The target is a cyanovirin-N domain-containing protein from Trichoderma.

Target sequence: MQTKSFAALAIVALGQFIAGASANSGYAGSCTNIQIYPPDGNTNYWKIAADCKNNAGQTNLNTKINIDSCFSNSNGALVAQLNGSFHSSCTNIILTGTVLSASCRNTGGANVNTSIDTNNVIGNADGALYCFNQGNL

Starting antibody Fv, numbered sequentially along each chain: VH: QVQLVQSGAEVKKPGASVKVSCKASGYTFTKYNIHWVRQAPGQRPEWMGWIYVGEDFTKYSQKFQDRVNLTRDTSASTVFMELINLRFEDTAIYYCIRLDKYNPWGQGTLVTVSS VL: EIVLTQSPLSLPVTLGQPASISCRSSQDLSRARGDIELNWFQQRPGQSPRRLIYKVSNRDSGVPDRFSGSGSGTDFTLRISRVEAEDIGVYYCMQGTFEPYTFGQGTRLEIK

In silico complex, binder last:
Amino acid sequence: MQTKSFAALAIVALGQFIAGASANSGYAGSCTNIQIYPPDGNTNYWKIAADCKNNAGQTNLNTKINIDSCFSNSNGALVAQLNGSFHSSCTNIILTGTVLSASCRNTGGANVNTSIDTNNVIGNADGALYCFNQGNL
Amino acid sequence: QVQLVQSGAEVKKPGASVKVSCKASGYTFTKYNIHWVRQAPGQRPEWMGWIYVGEDFTKYSQKFQDRVNLTRDTSASTVFMELINLRFEDTAIYYCIRLDKYNPWGQGTLVTVSS
Amino acid sequence: EIVLTQSPLSLPVTLGQPASISCRSSQDLSRARGDIELNWFQQRPGQSPRRLIYKVSNRDSGVPDRFSGSGSGTDFTLRISRVEAEDIGVYYCMQGTFEPYTFGQGTRLEIK
Repeated sequence: MQTKSFAALAIVALGQFIAGASANSGYAGSCTNIQIYPPDGNTNYWKIAADCKNNAGQTNLNTKINIDSCFSNSNGALVAQLNGSFHSSCTNIILTGTVLSASCRNTGGANVNTSIDTNNVIGNADGALYCFNQGNL
Repeated sequence: QVQLVQSGAEVKKPGASVKVSCKASGYTFTKYNIHWVRQAPGQRPEWMGWIYVGEDFTKYSQKFQDRVNLTRDTSASTVFMELINLRFEDTAIYYCIRLDKYNPWGQGTLVTVSS
Repeated sequence: EIVLTQSPLSLPVTLGQPASISCRSSQDLSRARGDIELNWFQQRPGQSPRRLIYKVSNRDSGVPDRFSGSGSGTDFTLRISRVEAEDIGVYYCMQGTFEPYTFGQGTRLEIK
């Protein structure tokens, strides 16, 4: 379980961390109380909520982003992808700090444990969460 | 039509536990959150937490997180609220609720904690 | 935790007259991005609460148009344009913007 991803994790981890270094990421540096929410009867997407500083130095409380717009399942791996709709093929969705984890179906039909650091993908613009210069709820 | 039907009243001693059921009908059970709220006699309602039935995903009020457990049985379209280590202060009517645009409430379950 | 303070706590009203109930939040609810989840509930004697208004000003299905909600920031109001006998009960505001979700202490509406 924990050992089979070691080599792939190292390669993927470097790529993921480097890809998330843009000005469009790093929300954890200016947001606190980071939490995840499942779909409700009104919406069919998962959300991250956080308390985020705006440019005036005030904290916008409980600002939210649709994370099905930020992540997809690529052959059992969570990846950053605009409108990737990751939850349609992933279960056991958990947020620990900024790390999003899930069990995602690969192209062979097996369920594979995977994670991605959302801090490398989601940014805070003036108290609003976004990914790929897209976002907000 | 959408309904939430709860189990009957309970009388418990301090230190015991109670498990209240909430059976849903009239909608796709796995697509909605079920919230739990209690109301002690003469008091305002107090939110306890919720469960997203589609995944076994729960959120609890900080006040209750050490004593409350929310579970579901999707085959029976039923959510359960268990409260352990009961105190006299836990005497209240317990409601299950969908807090979405349809907003149905269960009929309430009176839990009385007495010696 | 956000405290919601309602006034008045007891509201005697003559049939056919308007009624207003105030709800003040201990924190500015507009600091949250998105819609303000400020709701109003009616609890008739011996019954479960019923939601009347959601997201400040939207009436639930089947709620008479004599009920309206308004407000922003910290101050919110439920208004009944013409009180009817069936409106007797306790009214609660509730916020679902910030966890833990919290309720006001209630306003008991009575017919004089």

All structures and effects on binding described here are a prediction model's estimates, and none has been measured.

The first mutant, VH F57D, ranks worse than the starting design. It replaces an aromatic ring in CDR-H2 with a short, negatively charged side chain. Neither antibody can be placed reliably on the target, so contacts cannot explain the loss. The starting design remains the incumbent, the best design so far and the base for the next mutant.

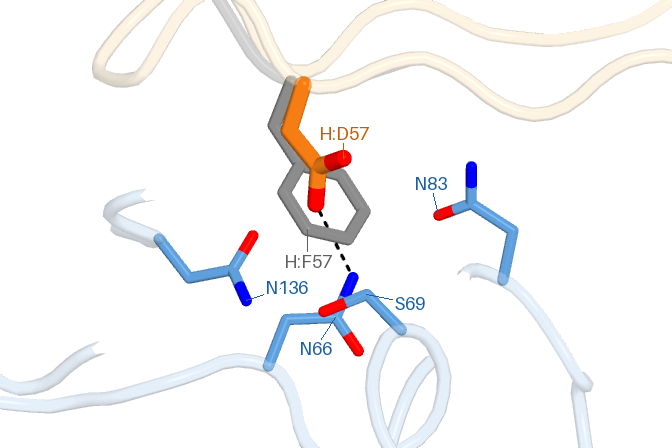
VH F57D, with the old binder laid onto the new pose, showing the old side chain in gray, the new one in orange and target N66, S69, N83 and N136 in blue. Throughout, dashed lines are the polar contacts of just the one model drawn; only those that persist from model to model count as bonds in the text.

VL D35P, in CDR-L1, is predicted to bind more weakly as well. Proline removes a charge and restricts the backbone, which might disturb the loop, but with the binding mode uncertain before and after, this is only a guess. The aspartate stays.

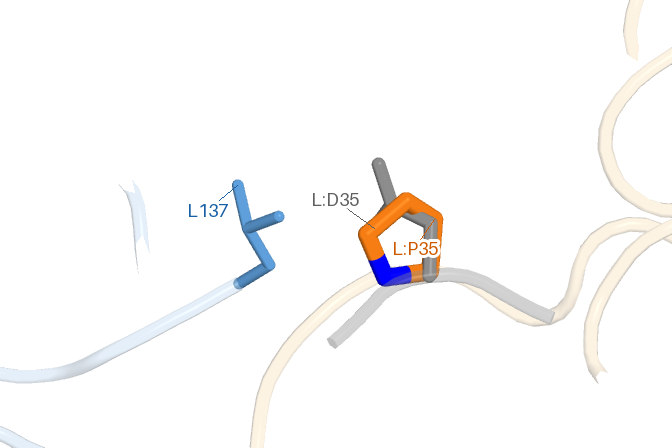
VL D35P near target L137, with the old binder laid onto the new pose.

The double mutant VH Y32T/F57M brings a predicted gain and becomes the incumbent. The antibody now settles into a credible position on the target. In CDR-H2, VH M57 lies against target P38 and W46, while VH T32 in CDR-H1 only grazes target G41. A flexible, nonpolar methionine is a plausible partner for the rings of proline and tryptophan, since it can adapt to their shape without burying a charge. The two mutations arrive together, however, so this comparison cannot credit either one.

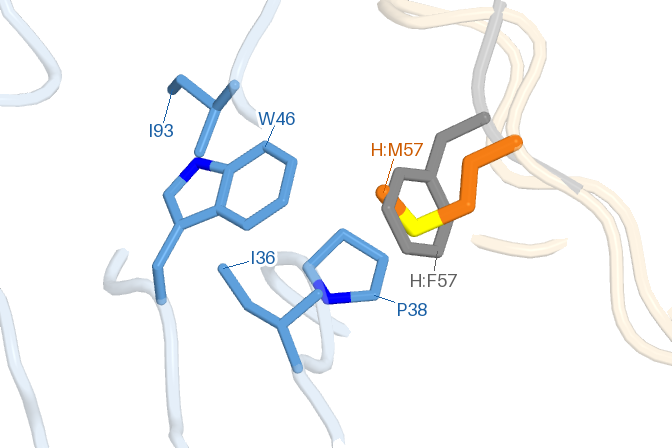
VH F57M with target I36, P38, W46 and I93.

With VH E55Y, the modelled interaction gets much weaker. In the incumbent, this CDR-H2 glutamate rests against target W46 and T91 and hydrogen-bonds to the backbone of target N92. The tyrosine mutant has no dependable placement. Glutamate offers a slim stem for packing and a tip that accepts hydrogen bonds, and a bulky ring probably cannot do both jobs in the same space. VH E55 is retained.

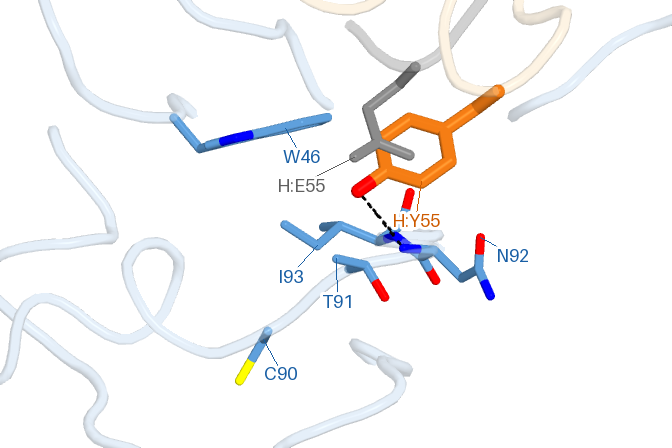
VH E55Y with target W46, C90, T91, N92 and I93.

VL E99M ranks worse and is dropped. The CDR-L3 glutamate sits against target Y37, and once it becomes methionine the docking is uncertain. Methionine is similar in length and usually pairs well with aromatic rings, so that contact alone does not explain the result.

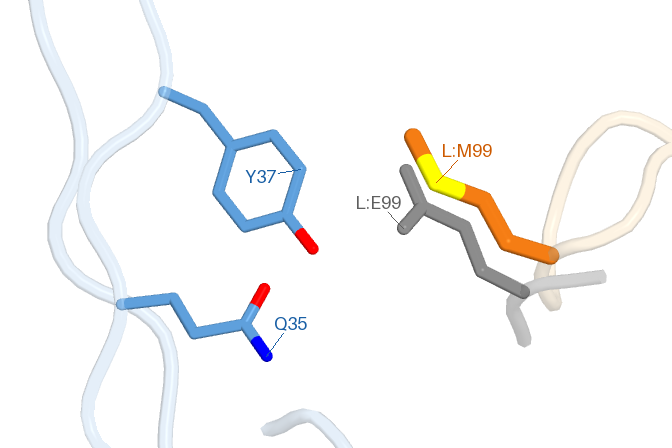
VL E99M beside target Q35 and Y37.

VH N33Q is predicted to bind more tightly. The asparagine in CDR-H1 only skims target P38, P39 and D40, whereas glutamine forms a hydrogen bond to the backbone of target P38 and packs against target D40. Both side chains end in an amide, so the likely benefit is reach: one extra methylene brings that group within bonding distance of the target loop. The incumbent now carries VH Y32T/N33Q/F57M.

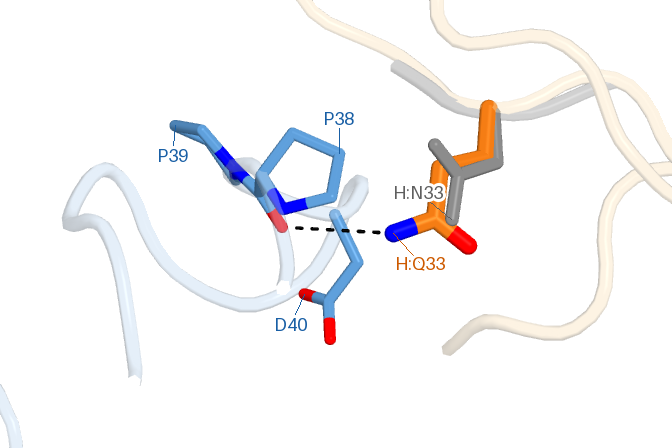
VH N33Q with target P38, P39 and D40.

A large predicted loss follows VL E99P, which is not kept. In this incumbent the glutamate makes only glancing contact with target Y37, and proline does the same, so the contacts offer no explanation. The mutation does put a second proline directly before VL P100, which could constrain CDR-L3 unfavorably. Since methionine also loses here, the glutamate itself may matter, perhaps through its charge or by supporting the loop.

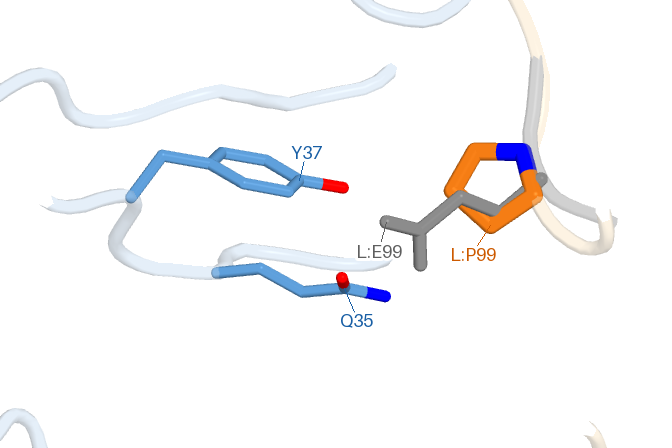
VL E99P beside target Q35 and Y37.

VH Q33M leaves the ranking essentially unchanged. Glutamine's hydrogen bond to the target P38 backbone and its contact with target D40 give way to methionine packing against that same proline. Nonpolar contact seems to compensate for the lost polar one, which fits the idea that length and flexibility count at this position. The incumbent keeps its glutamine.

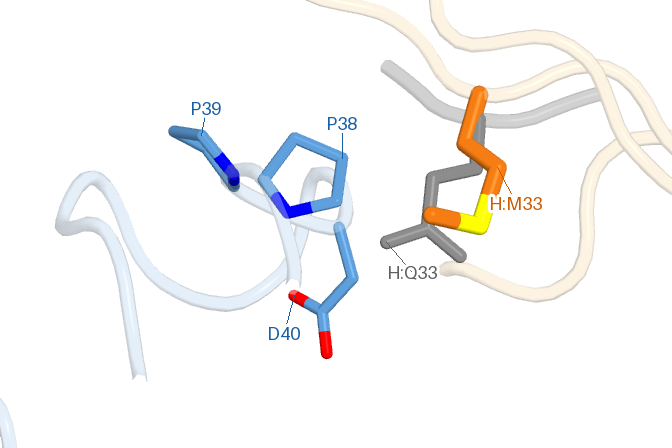
VH Q33M with target P38, P39 and D40.

VH Y52L/D100Q ranks far worse than the incumbent. Before the change, VH Y52 in CDR-H2 nestles against target P38, P39 and W46, and VH D100 in CDR-H3 contacts target G41. Afterwards, the model cannot position the antibody with confidence. Leucine lacks tyrosine's broad, flat face, and glutamine is longer than aspartate and uncharged. Either could be costly, and this mutant alone cannot separate them. Neither is carried forward.

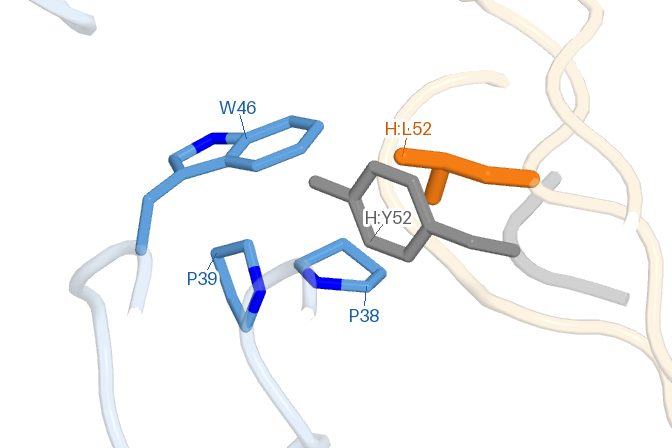
VH Y52L with target P38, P39 and W46.

On its own, VH D100Q is predicted to bind more weakly and is also set aside. Glutamine still contacts target G41, but the neighboring VH K101 loses its backbone hydrogen bond to target N42. The aspartate may therefore help hold CDR-H3 in the shape that this bond requires, a reminder to look beyond the mutated residue. The loss is smaller than the double mutant's, implying that VH Y52L adds damage of its own there.

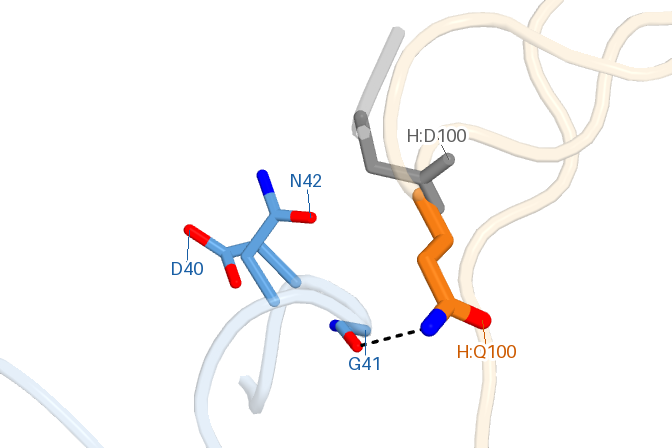
VH D100Q with target D40, G41 and N42.

For VH Q33Y/VL F98Y, the modelled interaction gets far weaker. In the incumbent, VH Q33 bonds to the target P38 backbone and contacts target D40, while VL F98 in CDR-L3 lies against target L61 and N62. The mutant has no trustworthy binding mode. A rigid ring might crowd the target loop at VH position 33, or the added hydroxyl at VL position 98 might fit poorly beside the target's leucine. The blame cannot be divided, and both mutations are discarded.

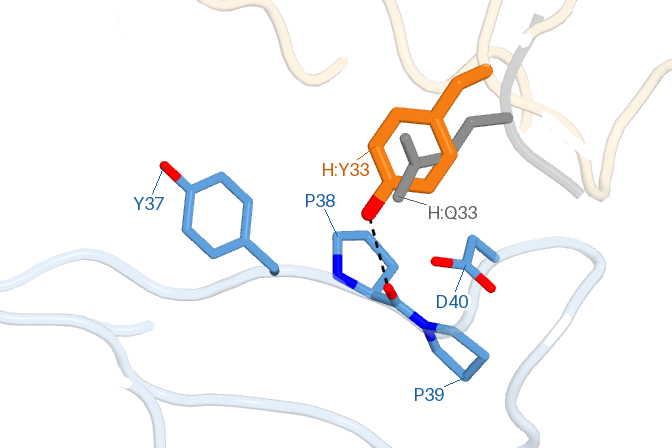
VH Q33Y with target Y37, P38, P39 and D40.

VH Y52A produces a large predicted loss. Alanine removes the ring that meets target P38, P39 and W46, and the antibody no longer docks convincingly. Aromatic faces pack well against both proline and tryptophan. Together with the leucine result, this suggests that the patch needs a broad ring and that nonpolar character alone is not enough. The tyrosine stays.

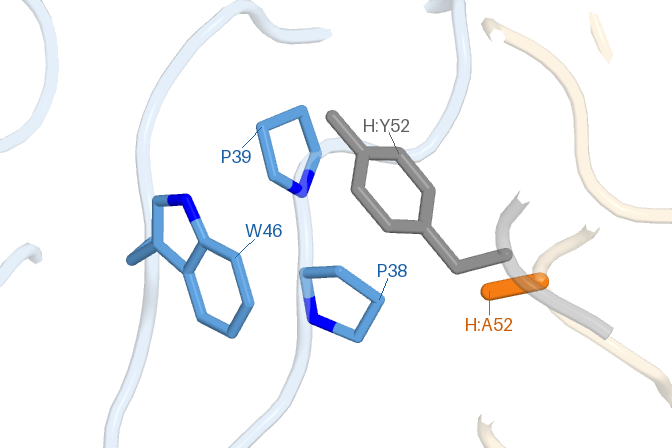
VH Y52A with target P38, P39 and W46.

VL R33V ranks about level with the incumbent. The CDR-L1 arginine packs against target T63 and A128, and valine keeps only the T63 contact. Neither the positive charge nor the longer reach appears to contribute much in this complex, but with no gain the arginine remains.

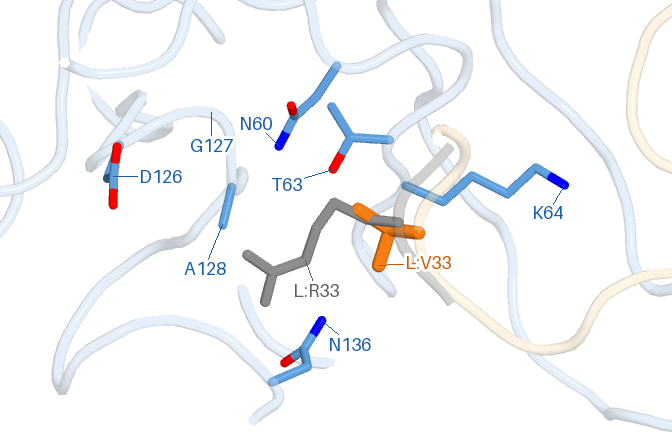
VL R33V with target N60, T63, K64, D126, G127, A128 and N136.

With VH T32Y, which restores the starting residue, the modelled interaction gets stronger. Threonine hardly reaches target G41, whereas tyrosine packs against it. Glycine has no side chain, so its exposed backbone plausibly gives the ring a surface to rest on. The result also suggests that VH F57M drives the earlier gain of VH Y32T/F57M, although VH position 33 has changed in between. This mutant becomes the incumbent.

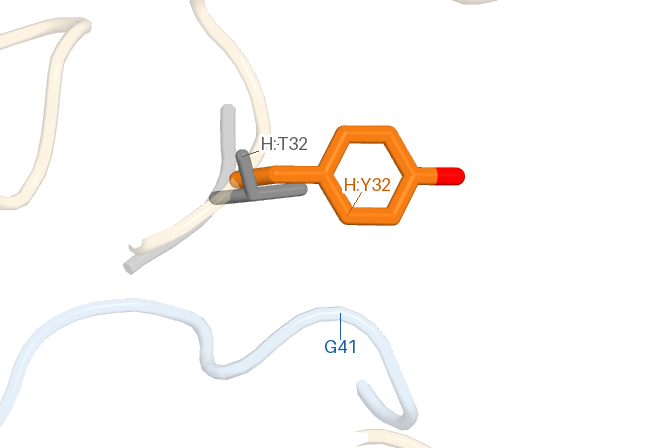
VH T32Y beside target G41.

VL R33K makes no appreciable difference to predicted binding. In the new incumbent, the arginine contacts target N60 and T63, shares a backbone-to-backbone hydrogen bond with target L61 and bonds to the backbone of target G127. Lysine lacks those bonds and packs against target T63 and L137. As with valine, the T63 contact survives and the ranking holds, so arginine's additional contacts may be worth less than they appear. The incumbent is unchanged.

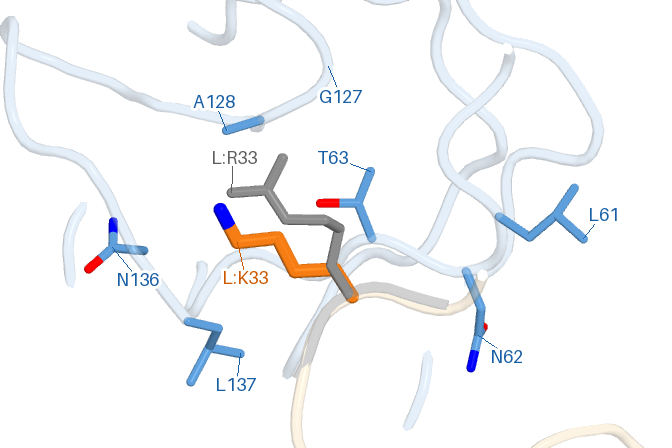
VL R33K with target L61, N62, T63, G127, A128, N136 and L137.

The best design overall is VH N33Q/F57M, with the starting VL. It ranks far better than the starting antibody, though its predicted interface is only moderately confident.

Final sequence: VH: QVQLVQSGAEVKKPGASVKVSCKASGYTFTKYQIHWVRQAPGQRPEWMGWIYVGEDMTKYSQKFQDRVNLTRDTSASTVFMELINLRFEDTAIYYCIRLDKYNPWGQGTLVTVSS VL: EIVLTQSPLSLPVTLGQPASISCRSSQDLSRARGDIELNWFQQRPGQSPRRLIYKVSNRDSGVPDRFSGSGSGTDFTLRISRVEAEDIGVYYCMQGTFEPYTFGQGTRLEIK

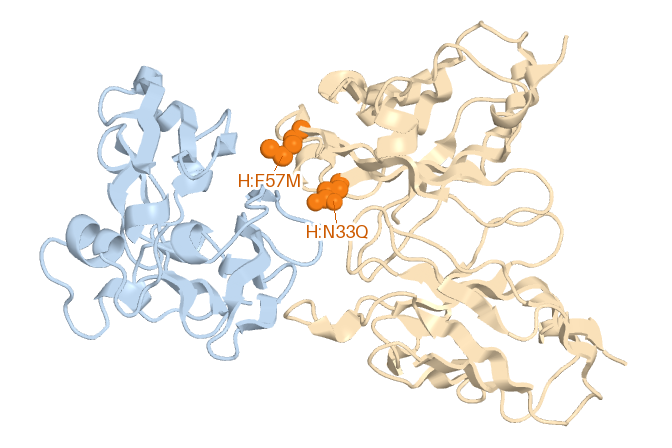
The whole final complex, with the target in pale blue, the binder in pale orange and the side chains of VH N33Q/F57M as orange spheres.

The predictions favor a binder that covers the target loop from P38 to N42 together with target W46. In CDR-H2, that means an aromatic ring at VH 52, a flexible nonpolar methionine at VH 57, and a glutamate at VH 55 that reaches the target N92 backbone. VH 33 suits a long, flexible side chain, either glutamine or methionine. In the final model its glutamine bonds to the backbone of target P39 instead of P38. Against target G41, tyrosine is preferred at VH 32 and aspartate at VH 100, with the VH K101 backbone bonding to target N42.

Other contacts complete the modelled interface but are not tested individually. VH W50 packs against target Y37 and P38, VH K59 hydrogen-bonds to target Q35 and Y37, and VL R31, T97 and F98 between them engage target L61 and N62. Nearby, VL 33 is tolerant, accepting arginine, lysine or valine.

The predictions argue against removing the ring at VH 52, adding one at VH 55, exchanging VH D100 for glutamine, or introducing tyrosines at VH 33 and VL 98 together. They also disfavor aspartate at VH 57, proline at VL 35, and methionine or proline at VL 99, although the contacts do not show why.